The target was a PH domain-containing protein from Sphingomonadales: MSAREVLFVGDEKAGKEIADFVSTLLLEGEQVVIATKGIRDGCAFTNRRILIVNKQGLTGKKVEVLSIALRSITAFSVENSGTFDLDAELKVYGSGFNLVEMKFTKGYKLKPVADLLAQAIL

The starting nanobody, numbered sequentially along its chain, was: QVQLVESGGGLVQAGGSLRLSCAASGFTDIILQMAWYRQAPGKEREWVAAISLVDGSTRYADSVKGRFTISRDNAKNTVYLQMNSLKPEDTAVYYCNVQTRKSPNLYEFYWGQGTQVTVSA

A model of the two together, with the target as the first chain:
Amino acid sequence: MSAREVLFVGDEKAGKEIADFVSTLLLEGEQVVIATKGIRDGCAFTNRRILIVNKQGLTGKKVEVLSIALRSITAFSVENSGTFDLDAELKVYGSGFNLVEMKFTKGYKLKPVADLLAQAIL
Amino acid sequence: QVQLVESGGGLVQAGGSLRLSCAASGFTDIILQMAWYRQAPGKEREWVAAISLVDGSTRYADSVKGRFTISRDNAKNTVYLQMNSLKPEDTAVYYCNVQTRKSPNLYEFYWGQGTQVTVSA
Repeated sequence: MSAREVLFVGDEKAGKEIADFVSTLLLEGEQVVIATKGIRDGCAFTNRRILIVNKQGLTGKKVEVLSIALRSITAFSVENSGTFDLDAELKVYGSGFNLVEMKFTKGYKLKPVADLLAQAIL
Repeated sequence: QVQLVESGGGLVQAGGSLRLSCAASGFTDIILQMAWYRQAPGKEREWVAAISLVDGSTRYADSVKGRFTISRDNAKNTVYLQMNSLKPEDTAVYYCNVQTRKSPNLYEFYWGQGTQVTVSA
């Protein structure tokens, strides 16, 4: 499976919309820990999975949500981006997929995300 | 292709009632949930109510509990929102939403065009 790329441009405050949207998908005992929003994309990290939200098509009448279980993640990396106005990349590797690549705009604090992932896979 | 058709919106005085309906057609994937959202001018779209097509359970936003009731037609993919004791703050465009499961790890959400509800003082 080829790499999947997702672009986020928001901050933690913009993530409330994403957290509210995915709340209907949460299981018993599941809580959103970190949420962030881009222009067409969003992401919520819960205590159990990563939910990647993508608006589809020109009309925006369809929204896709990809669910990635934390227990399926085997590795992740954080690196600075050298492209345009992006500061950092987060790559997530795991069973059942090859790579999910998440790019964040300048100033986004990735340490809380990295800590969440480290705690989930250790 | 897929279609979501909302109807039943209109102008009503505070304290009045309206019944919205949403007919879903053209879906090839299993529909897991149908829901209503609303968006008032200058505000973000907010969830109002949902009904599971798997087990029939219902959920409501706190702002509408006891006033709104979501229900479904068991014979088809149609849901209703009975809105009683309407208040001016219920004024919004009401959107039907359908959640499907395309594959084990992939959900899709579809939105209708919306129907206007206006509640006058």

Nothing here was measured; every structure and outcome is a prediction.

The first candidate carried p.Tyr107Phe in the binder's CDR3. Tyr107 lay against target Leu25 and Val65 and hydrogen-bonded to Val65, backbone to backbone. The variant was predicted to associate less readily than the current lead, the starting design. It could not be placed reliably on the target, so the hydroxyl may have mattered, although the contacts did not show how.

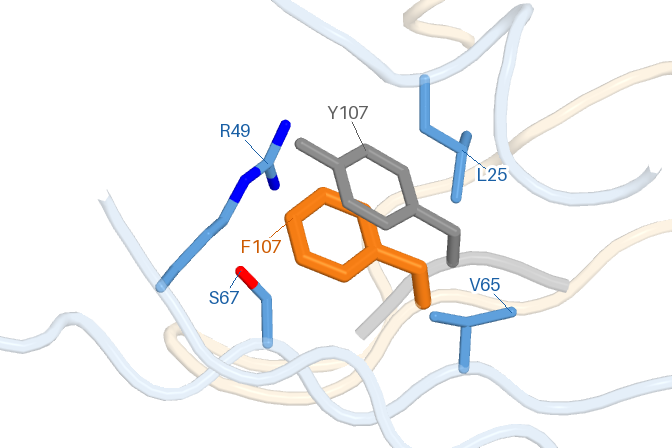
The p.Tyr107Phe replacement near Leu25 and Val65, with the old side chain gray, the new one orange and target residues blue. Dashes in these pictures mark polar contacts in a single prediction; a bond that most other predictions lack is treated as absent in the text.

In CDR2, p.Arg59Lys replaced an arginine that only grazed target Thr24. It yielded a binder predicted to grip about as firmly as the current lead, and was not kept. Lysine made no lasting contact, suggesting that this light touch was dispensable.

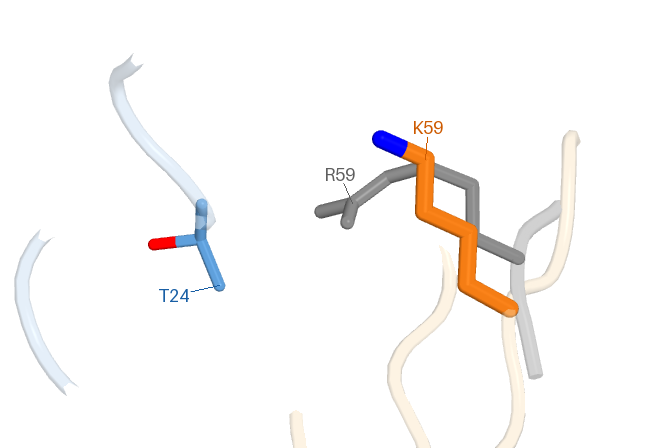
The p.Arg59Lys replacement near target Thr24.

With p.Tyr107Arg, the ring against target Leu25 and Val65 gave way to a charged chain. Versus the current lead, this was predicted to be the weaker binder. Its position was uncertain; charge probably suited those nonpolar neighbours poorly.

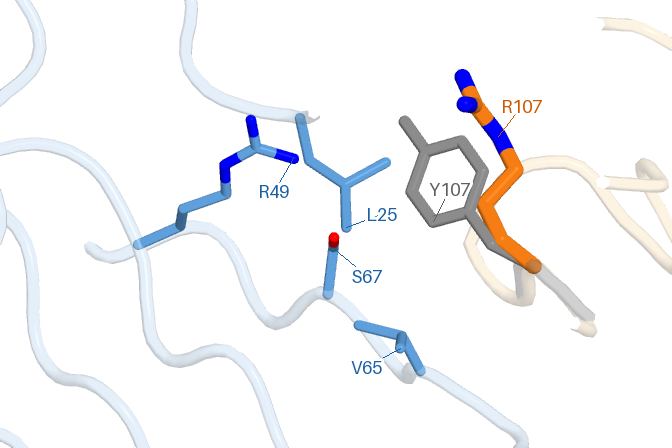
The p.Tyr107Arg replacement near target Leu25, Arg49 and Val65.

Next, p.Gln99His changed a CDR3 glutamine resting on target Leu25. Association was predicted to be less favourable than for the current lead. No dependable binding geometry emerged, perhaps because a rigid ring fitted badly there.

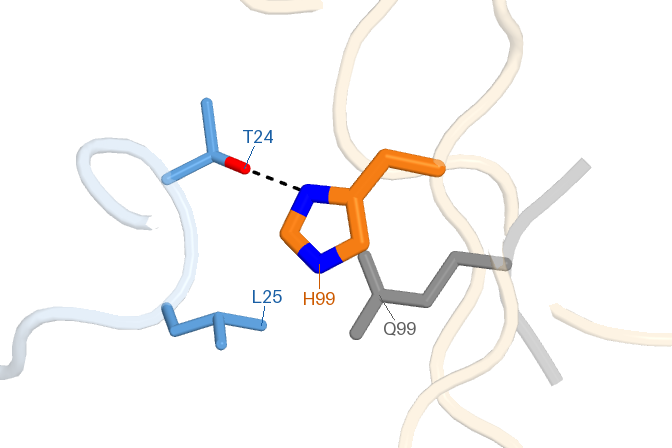
The p.Gln99His replacement near target Thr24 and Leu25.

One candidate combined p.Leu106Phe and p.Tyr110Phe in CDR3, where Leu106 met target Glu64 and Leu66, and Tyr110 met Lys62. The pair gave a looser predicted grip than the current lead. The complex was modelled without confidence, and this candidate alone could not separate the two effects.

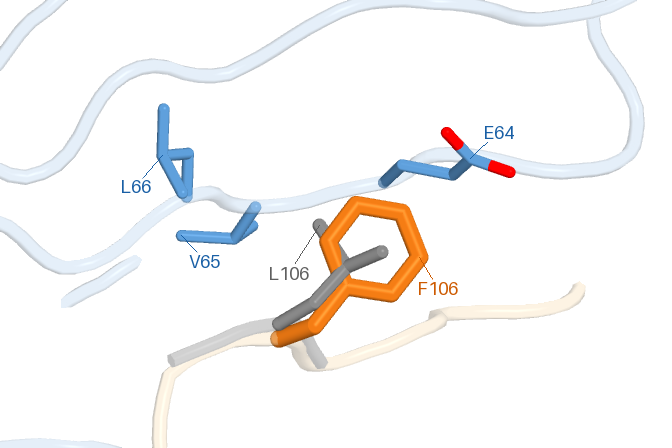
The p.Leu106Phe replacement near target Glu64 and Leu66.

The replacement p.Leu106Tyr exchanged the leucine against target Glu64 and Leu66 for a phenolic ring. Against the current lead, it was the poorer binder in prediction. Its placement was unresolved; the ring may have been too large for that strand surface.

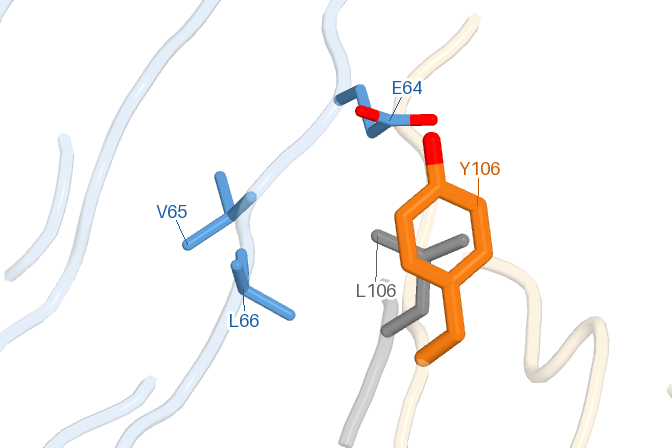
The p.Leu106Tyr variant laid onto the earlier pose, near target Glu64 and Leu66.

Together, p.Tyr107Arg and p.Tyr110Gly removed the rings contacting target Leu25 and Val65, and Lys62, respectively. This variant was expected to associate less readily than the current lead, and no trustworthy complex emerged. Arg107 had already been unfavourable alone, so the glycine's effect remained unknown.

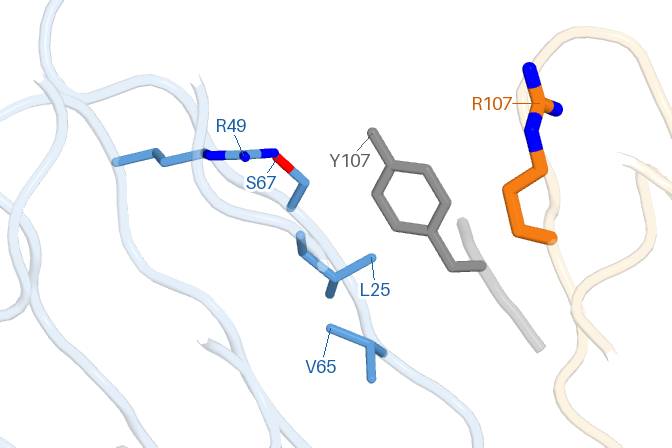
The p.Tyr107Arg replacement laid onto the earlier pose, near target Leu25 and Val65.

Then p.Leu106Phe was tried alone, at the contact with target Glu64 and Leu66. It yielded a binder predicted to hold less firmly than the current lead, again without a reliable position. Both aromatic replacements had now lost, suggesting that leucine's smaller, branched shape mattered beyond hydrophobicity.

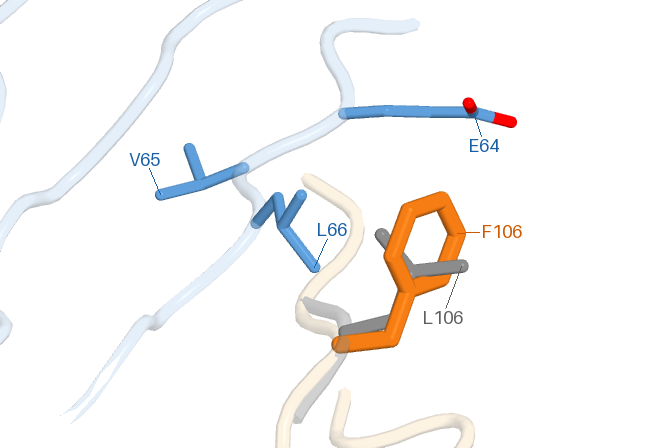
The p.Leu106Phe replacement near target Glu64, Val65 and Leu66.

In p.Tyr107Lys, a flexible amine-tipped chain replaced the tyrosine on target Leu25 and Val65. The current lead was predicted to be the stronger binder, and the variant's placement was doubtful. Taken with phenylalanine and arginine, this suggested a need for both ring and hydroxyl.

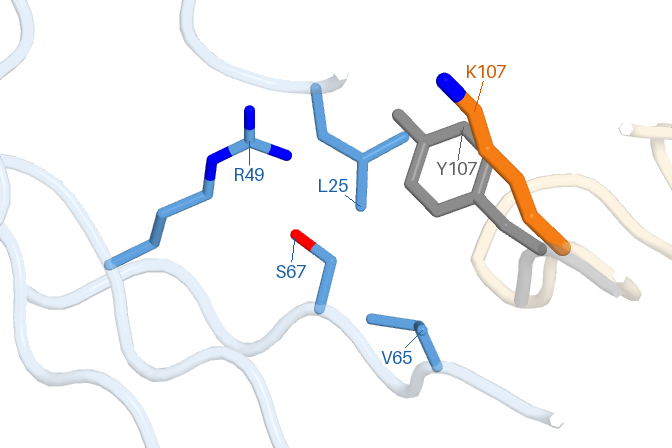
The p.Tyr107Lys variant laid onto the earlier pose, near target Leu25 and Val65.

The replacement p.Phe109Glu altered a CDR3 residue that nestled among target Phe21, Leu25 and Val65 and paired its backbone with Val63. Predicted association fell below that of the current lead. No credible arrangement was found, plausibly because burying a carboxylate in a hydrophobic patch is costly.

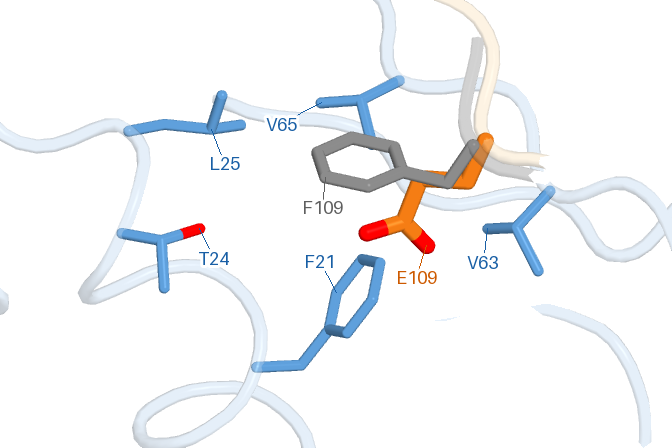
The p.Phe109Glu variant laid onto the earlier pose, near target Phe21, Leu25 and Val65.

With p.Arg59Glu, the residue brushing target Thr24 reversed its charge. The predicted grip was weaker than the current lead's, and the geometry uncertain. Since lysine had been tolerated, charge may have mattered, perhaps through acidic Asp20 on the same target helix, though no contact showed this.

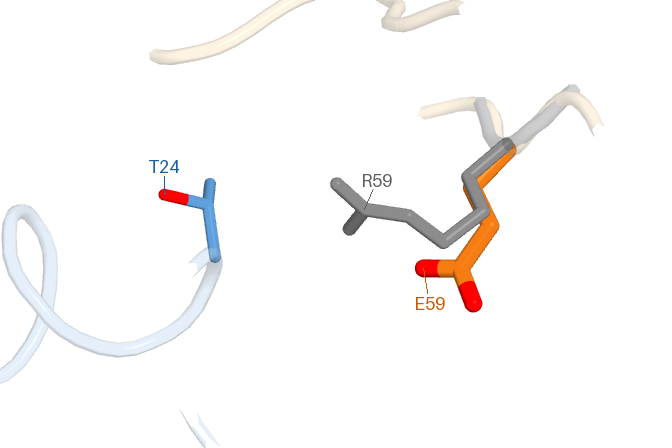
The p.Arg59Glu variant laid onto the earlier pose, near target Thr24.

In CDR1, p.Gln33Val replaced another residue that just reached target Thr24. Versus the current lead, the variant was predicted to be the stronger binder, and it took over. Valine itself still only skimmed Thr24, but binder Ala50 now leaned on that threonine and Gln99 hydrogen-bonded to it, while Trp111 moved its packing from target Lys61 to Val63. The shorter side chain probably let its neighbours settle closer.

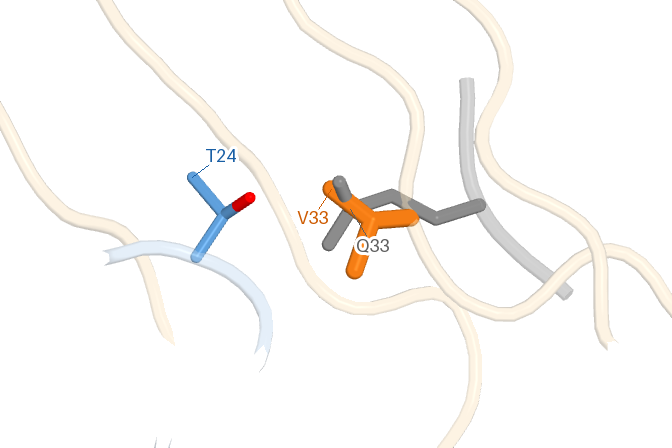
The p.Gln33Val replacement near target Thr24.

On that background, p.Val33Pro and p.Tyr110Leu changed the light contact with target Thr24 and the ring against Lys62. The variant was predicted to associate far less readily than the current lead, and could not be positioned reliably. Proline may have distorted the backbone, or leucine covered Lys62 poorly; neither was tested alone.

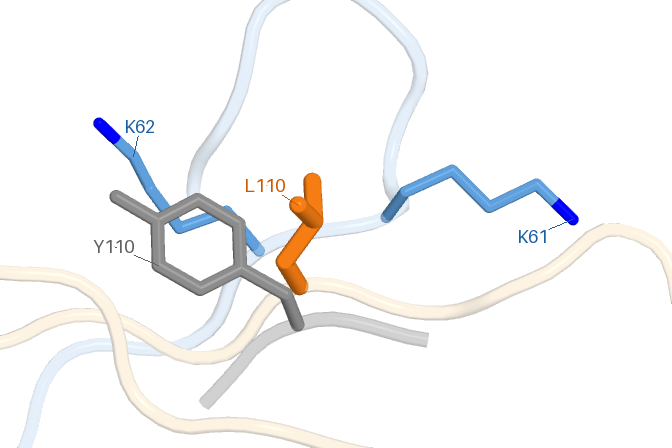
The p.Tyr110Leu replacement laid onto the earlier pose, near target Lys61 and Lys62.

In CDR3, p.Glu108Tyr replaced a glutamate that lay across target Lys62 and Glu64, forming a salt bridge with the former but facing like charge in the latter. It yielded a binder predicted to grip more firmly, which became the current lead. Tyrosine covered both residues and hydrogen-bonded to Glu64, so trading repulsion for a hydrogen bond apparently outweighed the lost salt bridge. Binder Val33 settled onto target Thr24 and Trp111 regained Lys61, while Trp47 and Ala50 left Thr24 and Arg59 lost a bond to the Ser23 backbone.

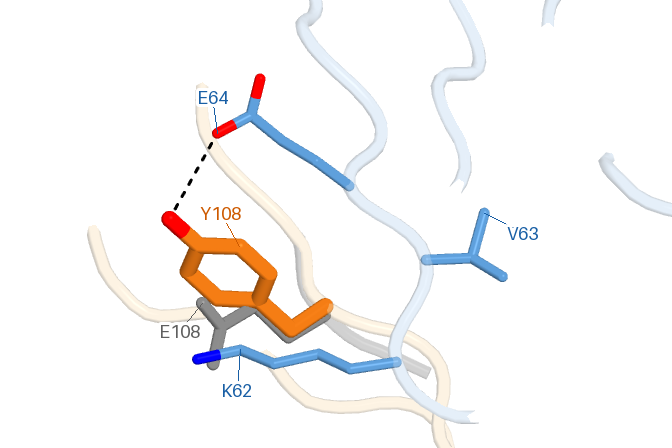
The p.Glu108Tyr replacement near target Lys62 and Glu64.

Next, p.Tyr108Val shortened the side chain spanning target Lys62 and Glu64. Against the current lead, this was predicted to be the weaker binder. Valine reached only Lys62, and binder Lys102 came close to that like charge. Tyrosine's reach and hydroxyl therefore seemed useful.

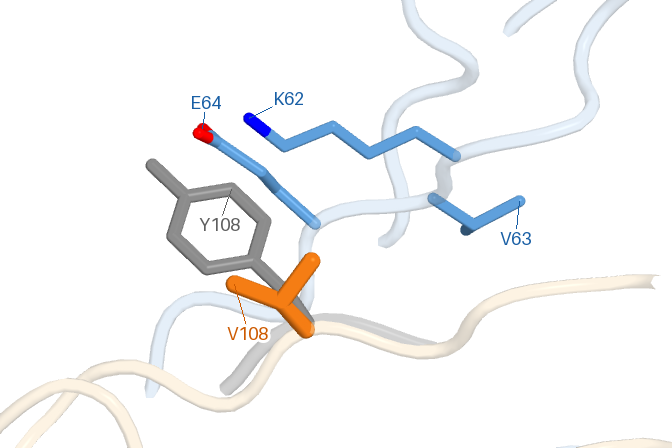
The p.Tyr108Val replacement near target Lys62 and Glu64.

The replacement p.Asn105Arg changed a CDR3 residue whose backbone bonded to that of target Ser67. The variant was expected to associate about as readily as the current lead, which stayed. Arginine kept that bond, touched target Gly96 and hydrogen-bonded to the Ser95 backbone. The cost of ordering a long side chain may have offset these additions.

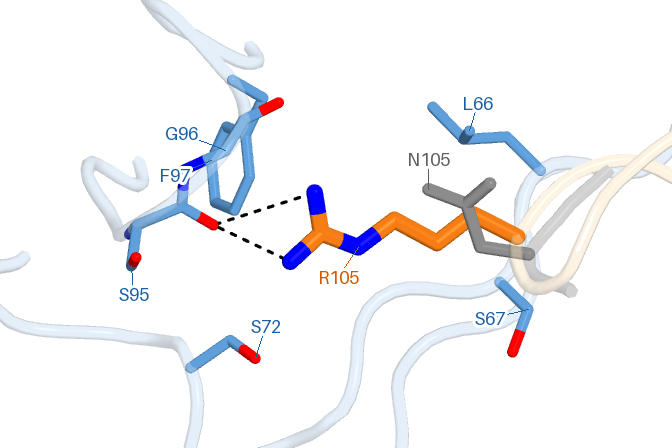
The p.Asn105Arg replacement near target Ser67, Ser95 and Gly96.

Another candidate joined p.Asn105Leu, at the backbone link to target Ser67, with p.Tyr110Arg, at the ring on Lys62. Its predicted grip was far weaker than the current lead's. The binder shifted on the target; Leu105 kept the backbone bond, while Arg110 pressed positive charge against Lys62. Repulsion was a plausible cause, but neither replacement was isolated.

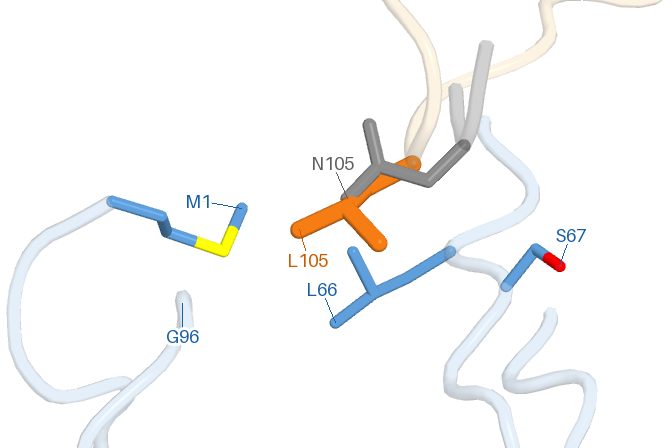
The p.Asn105Leu replacement near target Leu66, Ser67 and Gly96.

The pair p.Ser52Tyr and p.Gln99Gly changed a CDR2 serine with no persistent target contact and the glutamine that touched and hydrogen-bonded to target Thr24. Versus the current lead, this was predicted to be the stronger binder, and both replacements were kept. Tyr52 lay against Thr24 and bonded to its backbone, Gly99 made no lasting contact, and framework Tyr37 gained a hydrogen bond to the backbone of target Phe21. Glycine may have made room for the helix while tyrosine took over at Thr24, but the credit could not be divided.

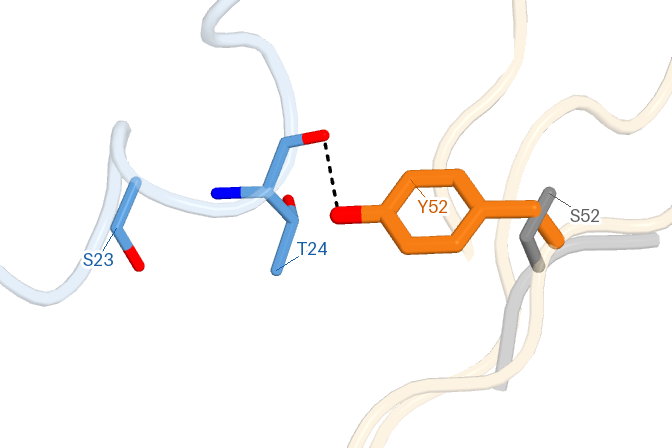
The p.Ser52Tyr replacement near target Ser23 and Thr24.

The best design overall thus carried p.Gln33Val, p.Ser52Tyr, p.Gln99Gly and p.Glu108Tyr. It had a confidently modelled interface and was predicted to bind far better than the start.

Its sequence was: QVQLVESGGGLVQAGGSLRLSCAASGFTDIILVMAWYRQAPGKEREWVAAIYLVDGSTRYADSVKGRFTISRDNAKNTVYLQMNSLKPEDTAVYYCNVGTRKSPNLYYFYWGQGTQVTVSA

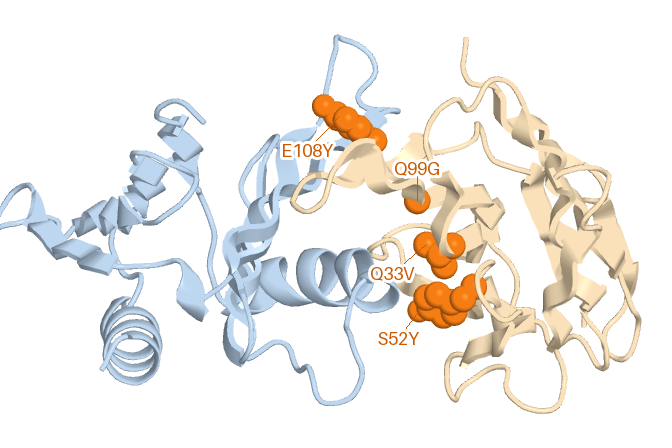
The final complex, with the target pale blue, the binder pale orange and side chains differing from the start as orange spheres.

The predictions favoured a binder that ran alongside the target's strand, with backbone bonds from binder Asn105, Tyr107, Phe109 and Trp111 to target Ser67, Val65, Val63 and Lys61. On the hydrophobic patch formed by target Phe21, Leu25 and Val65, they favoured phenylalanine at binder position 109 and specifically tyrosine at 107. Position 106 did best with leucine, and 108 with a tyrosine long enough to hydrogen-bond to target Glu64. Tyr110 seemed worth keeping against target Lys62, although it was never changed alone. Around target Thr24, the preferred arrangement was a compact valine at 33, with tyrosine at 52 and glycine at 99 as a pair. They disfavoured charge on the hydrophobic patch, aromatic rings at 106, histidine at 99, glutamate at 59 and, less certainly, proline at 33 or positive charge facing target Lys62.